# Fitting a nanobody to the enamine deaminase RidA

How can a binder cover exposed hydrophobic side chains when charged ones lie right beside them? That is the problem posed by this largely helical site on RidA, an enamine deaminase of the YjgF/YER057c/UK114 family from Actinomycetes. The binder is a nanobody of 118 residues.

Target sequence: MGKVIQMERTPINPWSWSVTLGFDQATLVEGHRRQLVCSGQDAVDANGTPLHPDDMAAQIELAMDNLQEVLDGAEMTLANVVRLNVYSTDVDELFKHFPLITERFGGNRFATSVLGVARLAAPQLKVLLEATAVD

Starting nanobody: EVQLQASGGGLVQPGGSLRLSCAASGINIGLTVMSWYRQAPGKQREVVATIVFMGVTEYQDSVEGRFTISRDMAKNTVYLQMNSLKPEDTAVYFCNARYARKGGAEYWGQGTQVTVSS

Here is the predicted structure of the unmutated complex.
Amino acid sequence: MGKVIQMERTPINPWSWSVTLGFDQATLVEGHRRQLVCSGQDAVDANGTPLHPDDMAAQIELAMDNLQEVLDGAEMTLANVVRLNVYSTDVDELFKHFPLITERFGGNRFATSVLGVARLAAPQLKVLLEATAVD
Amino acid sequence: EVQLQASGGGLVQPGGSLRLSCAASGINIGLTVMSWYRQAPGKQREVVATIVFMGVTEYQDSVEGRFTISRDMAKNTVYLQMNSLKPEDTAVYFCNARYARKGGAEYWGQGTQVTVSS
């Protein structure tokens, strides 16, 4: 009788300050079967048209929905994410709404970076989410 | 369960200072939207100051420059330092925590009275 070998993920935190902000200094992944490397997800509709100009909260929600759709296509969920890069044209505005992102992940922690950029590909877009997922 | 314990109110003369504290349990103040609200007699409750992820703050125009919201992550506690107090700051002050998503939970502390009178 064979047994299912499950992926292990281990938070690595030489310091604890990031844990109180909902992320780990690293995520060690061992024994995974698949790795999904996602393109950046932003606030576009199914045709790639930017929506919600000037509305950071709505852009975050749509970008998260789009990320979930991409994960669904690989039969994965937000729980499979082990790395997230967040790019924004206005980091202070992003931080006012950042709990929308952490709440969507349900308190799961993983490796995260947040970077400010001069602009995203479309000038109306204020935030982009770039994830890596494993199972 | 989530509990927000506000304290630090009192009677003070105009120009004086007070520091309010809101000790939180059952919720991570670094990942939620933390605010101080106030309600004067006969008026609607209004937001005074908000602090969110990475310490980003917002203030009501009437208190900006006089009030400072801050937090101590190790104690899971939010503060409101109130300087240059005026009679119009007289109100019951409430600590509030909310999740940012639509329909997300919201929690209120007990009010603490601030009275500014000569």
């Amino acid at each position: 009788m064979g047994k299912v070998i499950q992926m292990e993920r281990t938070p690595i935190n030489p310091w604890s300050w990031s844990v109180t902000l909902g992320f780990d200094q690293a995520t060690l992944v061992e024994g995974h079967r698949r790795q999904l490397v996602c393109s950046g997800q932003d606030a576009v509709d199914a045709n790639g048209t930017p929506l919600h100009p000037d509305d950071m909260a709505a852009q975050i929600e749509l970008a998260m929905d789009n990320l979930q759709e991409v994960l669904d296509g690989a039969e994965m969920t937000l729980a499979n994410v082990v790395r997230l890069n967040v790019y924004s044209t206005d980091v202070d505005e992003l931080f006012k709404h950042f709990p929308l992102i952490t709440e969507r992940f349900g308190g799961n922690r993983f490796a995260t970076s947040v970077l400010g950029v001069a602009r995203l590909a479309a000038p109306q877009l204020k935030v982009l989410l770039e994830a890596t997922a494993v199972d | 369960e989530v509990q927000l314990q506000a304290s630090g109110g009192g009677l003070v003369q105009p120009g004086g200072s007070l520091r309010l504290s809101c000790a939180a349990s059952g919720i991570n103040i670094g990942l939620t939207v933390m605010s101080w609200y106030r309600q004067a007699p006969g008026k609607q409750r209004e937001v005074v100051a908000t602090i969110v992820f990475m310490g980003v703050t917002e203030y009501q125009d009437s208190v900006e420059g006089r009030f400072t919201i801050s937090r101590d992550m190790a104690k899971n506690t939010v503060y409101l330092q109130m300087n240059s107090l005026k009679p119009e700051d007289t109100a019951v002050y409430f600590c509030n925590a909310r999740y940012a998503r639509k329909g997300g939970a919201e929690y209120w502390g007990q009010g603490t009275q601030v009275t500014v009178s000569s």

Numbering runs sequentially along each chain, with no antibody scheme. All structures and outcomes here are model predictions, and experiments might find otherwise. Every swap is in the nanobody, and each mutant is built from and compared with the reference, the best design so far.

## 1. Position 100

In CDR3, A100 rests against the target's P99 and L100, and its backbone hydrogen-bonds to E103. How does A to M at position 100 affect recognition?

Predicted recognition improves, and this mutant becomes the reference. Methionine keeps those contacts and also reaches the target's H97. Its long, flexible side chain probably covers surface that alanine leaves exposed.

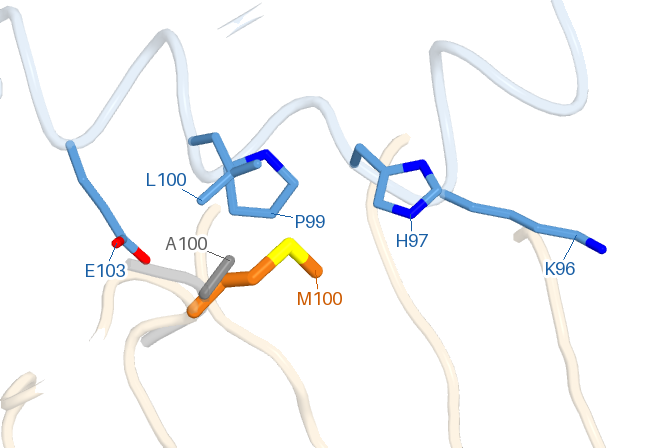
A to M at position 100 beside K96, H97, P99, L100 and E103, with the old side chain gray, the new one orange and target residues blue. Only one of the repeated predictions is pictured each time, with dashes for its possible hydrogen bonds; the text counts only contacts that most of the models share.

## 2. Positions 30 and 52

G30 in CDR1 grazes the target's T20, while V52 in CDR2 lies against K96. Should G to P at position 30, with V to L at position 52, be a priority?

No, predicted binding falls sharply, and the reference stands. The mutant has no reliable bound arrangement. Proline may restrict a loop that needs glycine's freedom, but the two swaps cannot be judged separately.

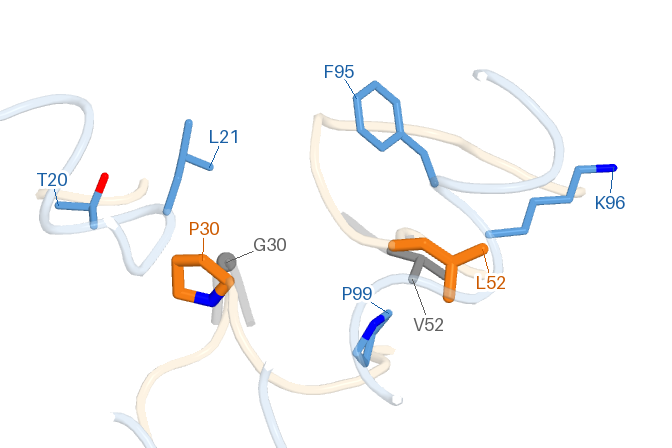
G to P at position 30 and V to L at position 52, with target T20, L21, F95, K96 and P99.

## 3. Position 52

The binder's V52 still leans on the target's K96. Does V to F at position 52 bind better or worse?

Better, by prediction, and the swap is kept. The partner remains K96, so no new contact explains the gain. A flat ring may simply cover the lysine's hydrocarbon stem more fully.

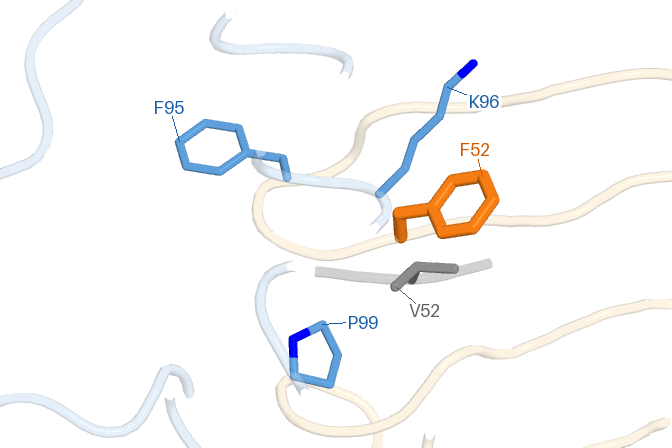
V to F at position 52, with target F95, K96 and P99.

## 4. Positions 31, 52 and 53

The binder's L31 touches the target's L21 and G22, F52 touches K96, and F53 sits against L21, F95 and F98. Is it bad news to combine L to V at position 31, F to N at position 52 and F to E at position 53?

Yes, predicted binding suffers badly, and the mutant is dropped. No convincing complex emerges. Losing both rings and placing a charge against hydrophobic surface is a plausible cause, though no single swap can be blamed.

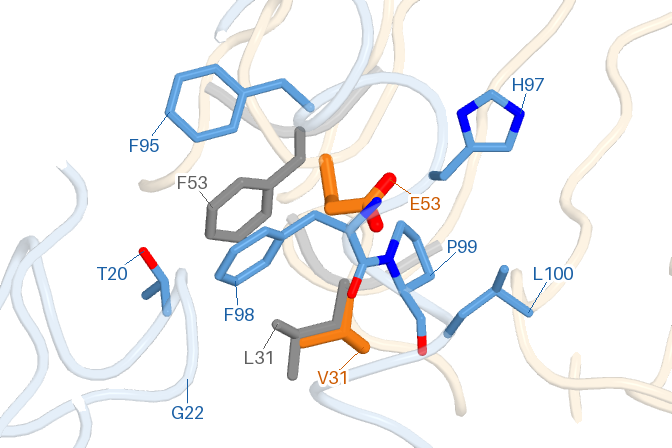
L to V at position 31 and F to E at position 53, overlaid on the reference pose near target T20, G22, F95, F98 and P99.

## 5. Position 53

In CDR2, F53 meets the target's cluster of L21, F95 and F98. What does F to I at position 53 do to recognition?

Predicted recognition is far poorer, so phenylalanine stays. The mutant finds no dependable placement. Hydrophobicity alone seems insufficient, perhaps because a short, branched side chain cannot span the cluster as a ring does.

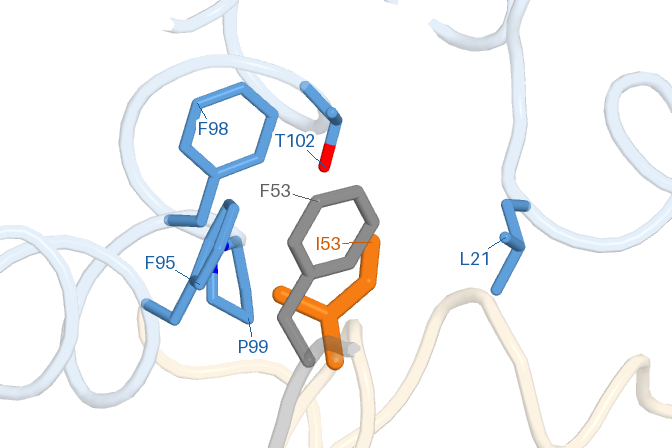
F to I at position 53, with target L21, F95, F98, P99 and T102.

## 6. Position 53

With F53 again against the target's L21, F95 and F98, does F to R at position 53 deserve priority?

No, binding is expected to fall steeply, and the reference is unchanged. How this mutant would dock is uncertain. Arginine has length and a flat tip, but burying its charge among nonpolar groups is probably costly.

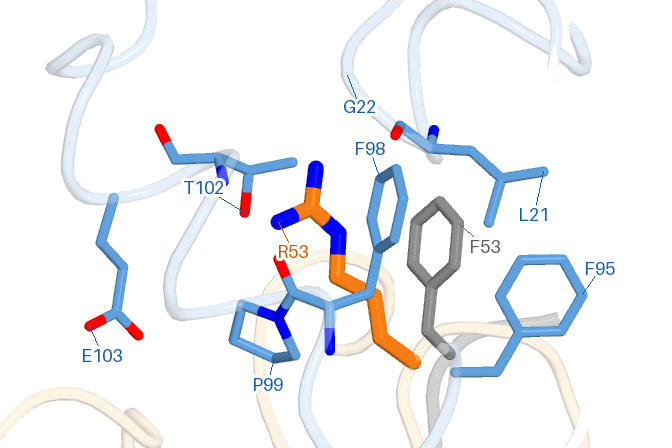
F to R at position 53, overlaid on the reference pose near target L21, F95, F98 and P99.

## 7. Positions 53 and 99

F53 contacts the target's L21, F95 and F98, and Y99 in CDR3 lies against E103. Is a mutant with F to Y at position 53 and Y to R at position 99 worth ordering?

Yes, predicted binding is far better, and both swaps carry forward. Y53 keeps the ring's contacts and adds a hydrogen bond to the backbone of L21, which the binder's framework residue M73 now touches too. R99 lies against E103, plausibly a favorable pairing of charges, although no salt bridge appears. Either swap or both could supply the gain.

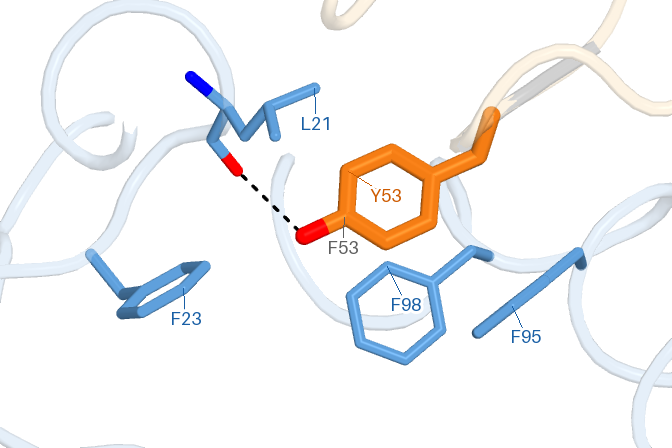
F to Y at position 53, with target L21, F23, F95 and F98.

## 8. Position 56

In this reference, V56 of CDR2 touches the target's D92, F95 and K96. Does V to I at position 56 spell trouble?

No, predicted binding is about the same, and valine stays. Isoleucine meets the same residues, suggesting that its extra carbon fits but buries little more.

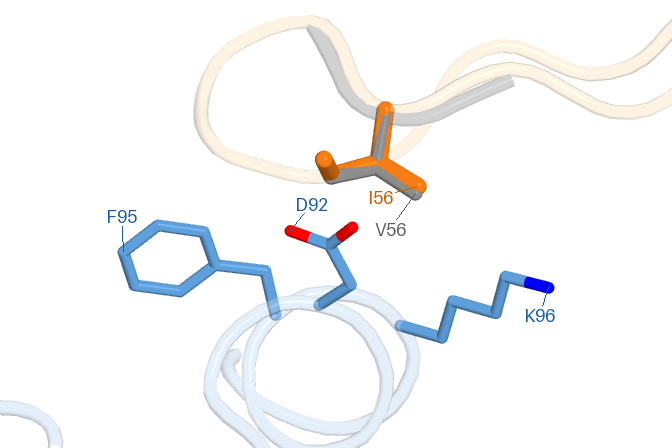
V to I at position 56, with target D92, F95 and K96.

## 9. Position 52

The binder's F52 covers the target's K96. How does recognition respond to F to I at position 52?

It suffers in the prediction, so the ring stays. Isoleucine touches K96 and also P99, but V56 loses the target's D92 and M73 loses L21. The binder may settle differently without the ring, which also outperforms valine here.

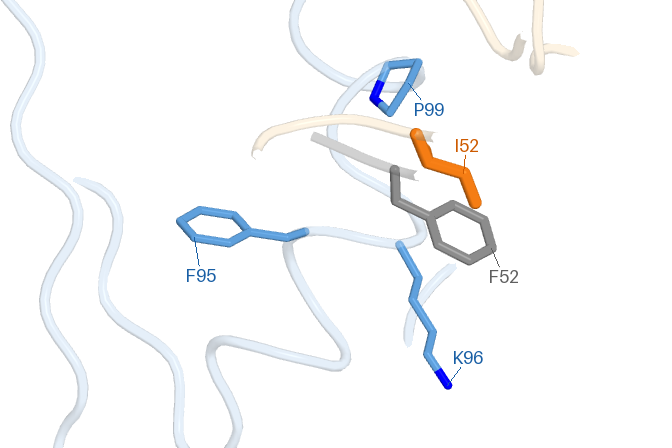
F to I at position 52, with target F95, K96 and P99.

## 10. Positions 28 and 53

N28 in CDR1 hydrogen-bonds to the backbone of the target's T20. Y53 bonds to the backbone of L21 and contacts L21, F95 and F98. Should N to D at position 28, with Y to P at position 53, be made first?

No, computed binding drops heavily, and neither swap is kept. The mutant lacks a trustworthy pose. Proline removes the ring and constrains the backbone, which could be enough, so the effect of aspartate remains unknown.

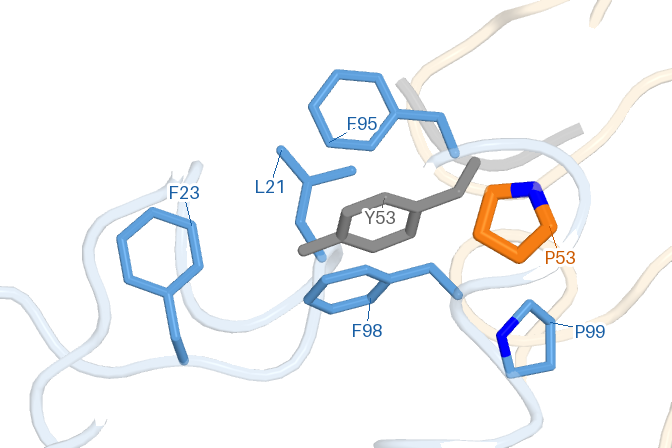
Y to P at position 53, with target L21, F23, F95, F98 and P99.

## 11. Positions 30 and 53

G30 only brushes the target's T20 and L21, while Y53 holds its hydrogen bond and its place in the cluster. Is binding better or worse with G to L at position 30 and Y to F at position 53?

It is predicted to be much worse, and the reference holds. L30 reaches L21. F53 keeps the cluster and makes a backbone-to-backbone bond with F95, but loses the bond to L21. In CDR1, N28 lets go of T20, and L31 leaves L21 and G22. Leucine may displace that loop, though the missing hydroxyl could also matter.

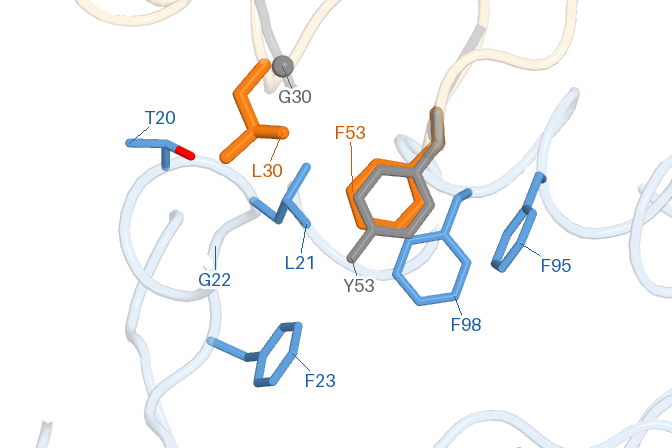
G to L at position 30 and Y to F at position 53, with target T20, L21, G22, F95 and F98.

## 12. Positions 32, 101 and 102

The binder's T32 and K102 have no lasting contact. Its R101 touches the target's L100, E103 and R104, bonds to E103 through its backbone, and forms a salt bridge with E61, but sits near the like charge of R104. Is it bad news to combine T to V at position 32, R to Y at position 101 and K to D at position 102?

No, predicted binding rises, and this mutant becomes the reference. Y101 keeps the backbone bond, lies against E103 and R104, and hydrogen-bonds to R104, giving up E61 and L100. V32 grazes the target's P99, D102 has no stable partner, and L31 loses a contact with the target's T102. Relief of repulsion near R104 is a plausible reason, but the credit belongs to the set.

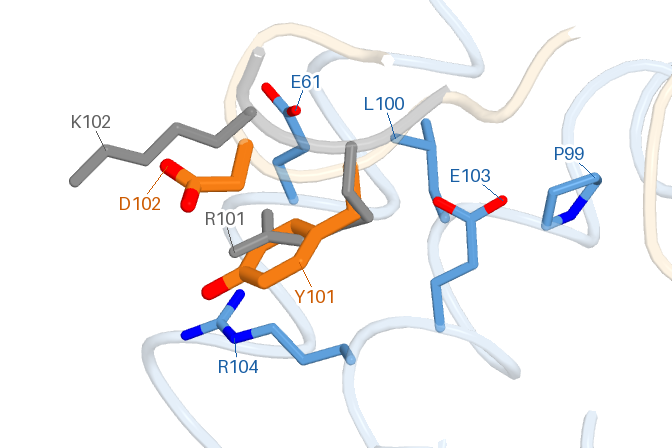
R to Y at position 101 and K to D at position 102, with target E61, L100, E103 and R104.

## 13. Position 53

Y53 bonds to the target's L21 backbone and fills the space by L21, F95 and F98. What happens to recognition with Y to K at position 53?

Predicted recognition deteriorates greatly, and tyrosine stays. No credible docking is found. Like arginine, lysine probably brings an unpaired charge to a spot that favors a ring.

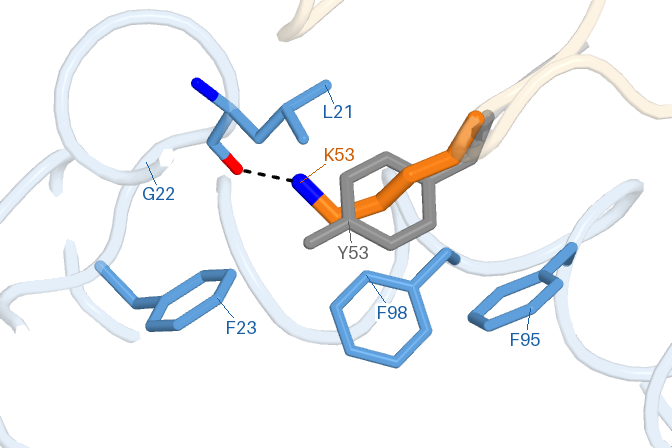
Y to K at position 53, with target L21, F23, F95 and F98.

## 14. Position 30

G30 makes only glancing contact with the target's T20 and L21. Does G to M at position 30 merit priority?

Not particularly, as predicted binding is essentially unchanged, and glycine stays. Methionine settles against both residues without evident benefit. Bulk is therefore not forbidden here, at least when it is flexible and unbranched.

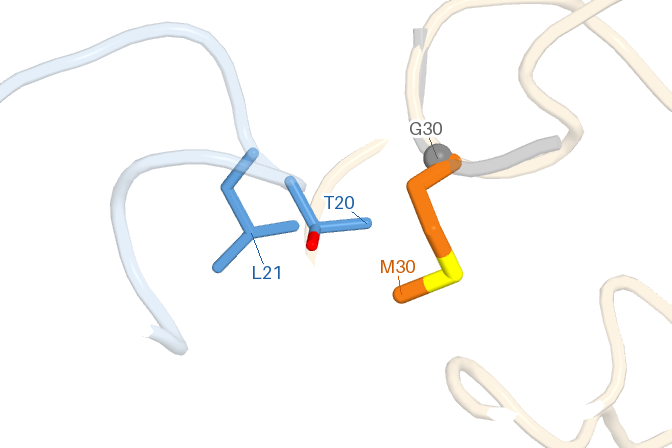
G to M at position 30, with target T20 and L21.

## 15. Position 99

The binder's R99 lies against the target's E103. Would R to K at position 99 bind better or worse?

Neither, according to the prediction, so arginine remains. Lysine also meets E103, and either long, positive side chain seems to serve.

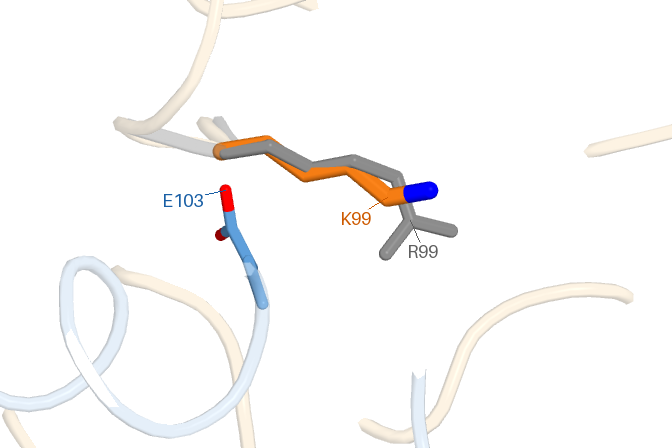
R to K at position 99, with target E103.

## 16. Position 53

The binder's Y53 spans the target's L21, F95 and F98 and bonds to the L21 backbone. Does Y to G at position 53 hurt?

Yes, modelled binding is far weaker, and the swap is discarded. Glycine scarcely reaches F95, and the other contacts at this position vanish, presumably leaving the cluster uncovered.

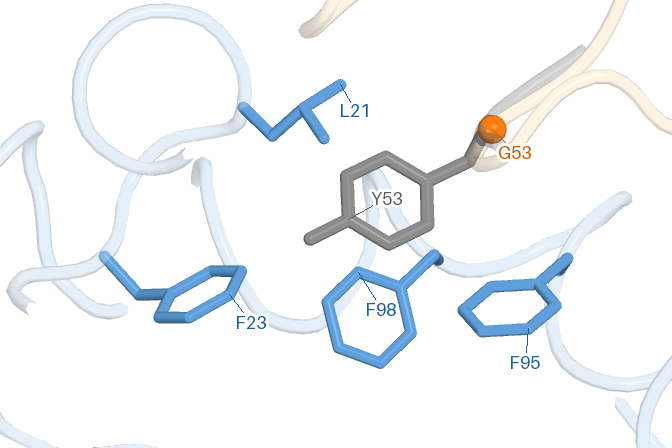
Y to G at position 53, with target L21, F23, F95 and F98.

## 17. Position 100

The binder's M100 touches the target's H97, P99 and L100, with a backbone bond to E103. How does M to K at position 100 change recognition?

Predicted recognition declines, and methionine stays. Lysine retains L100 and the backbone bond but loses H97 and P99. Its length is similar, so its charged tip probably turns toward water instead of lying on the surface.

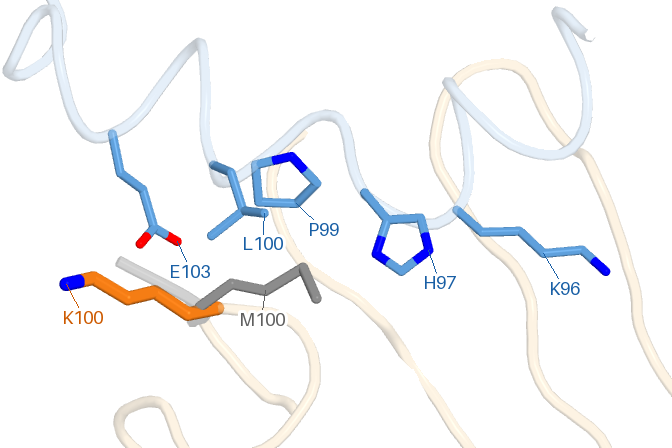
M to K at position 100, with target K96, H97, P99, L100 and E103.

## What this target wants

The best design is mutant 12, which differs from the start by V32, F52, Y53, R99, M100, Y101 and D102. Its interface is modelled with confidence, and its predicted binding is far better than the starting nanobody's.

Final nanobody: EVQLQASGGGLVQPGGSLRLSCAASGINIGLVVMSWYRQAPGKQREVVATIFYMGVTEYQDSVEGRFTISRDMAKNTVYLQMNSLKPEDTAVYFCNARRMYDGGAEYWGQGTQVTVSS

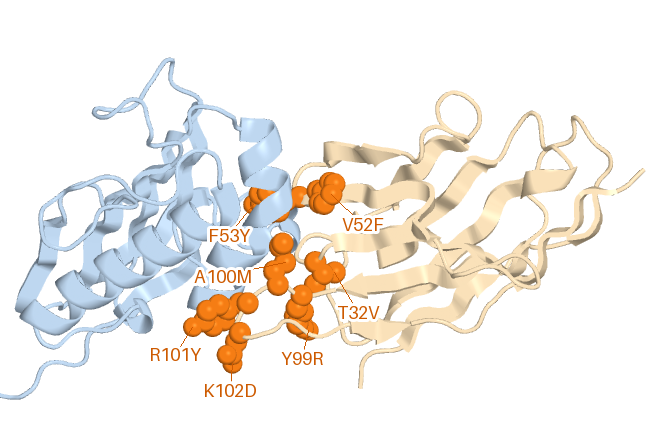
The final complex, with the target pale blue, the binder pale orange and side chains that differ from the start as orange spheres.

Above all, the predictions favor an aromatic ring at binder position 53 against the target's L21, F95 and F98, with tyrosine also able to bond to the L21 backbone. They favor phenylalanine at 52 over the target's K96, and methionine at 100 across H97, P99 and L100. Arginine and lysine serve equally at 99 beside the target's E103, as do valine and isoleucine at 56. Tyrosine at 101 appears to suit the target's R104, though it is tested only alongside other swaps.

The best design also retains N28 and L31 along the target's T20 to G22, M54 against L21 and F95, M73 against T20 and L21, and the salt bridge from E58 to the target's K96. None of these is tested alone.

The predictions argue against charged, small or branched side chains at 53, lysine at 100, and trading the ring at 52 for valine or isoleucine. Proline and leucine at 30 remain suspect, while methionine there adds contact without a predicted gain.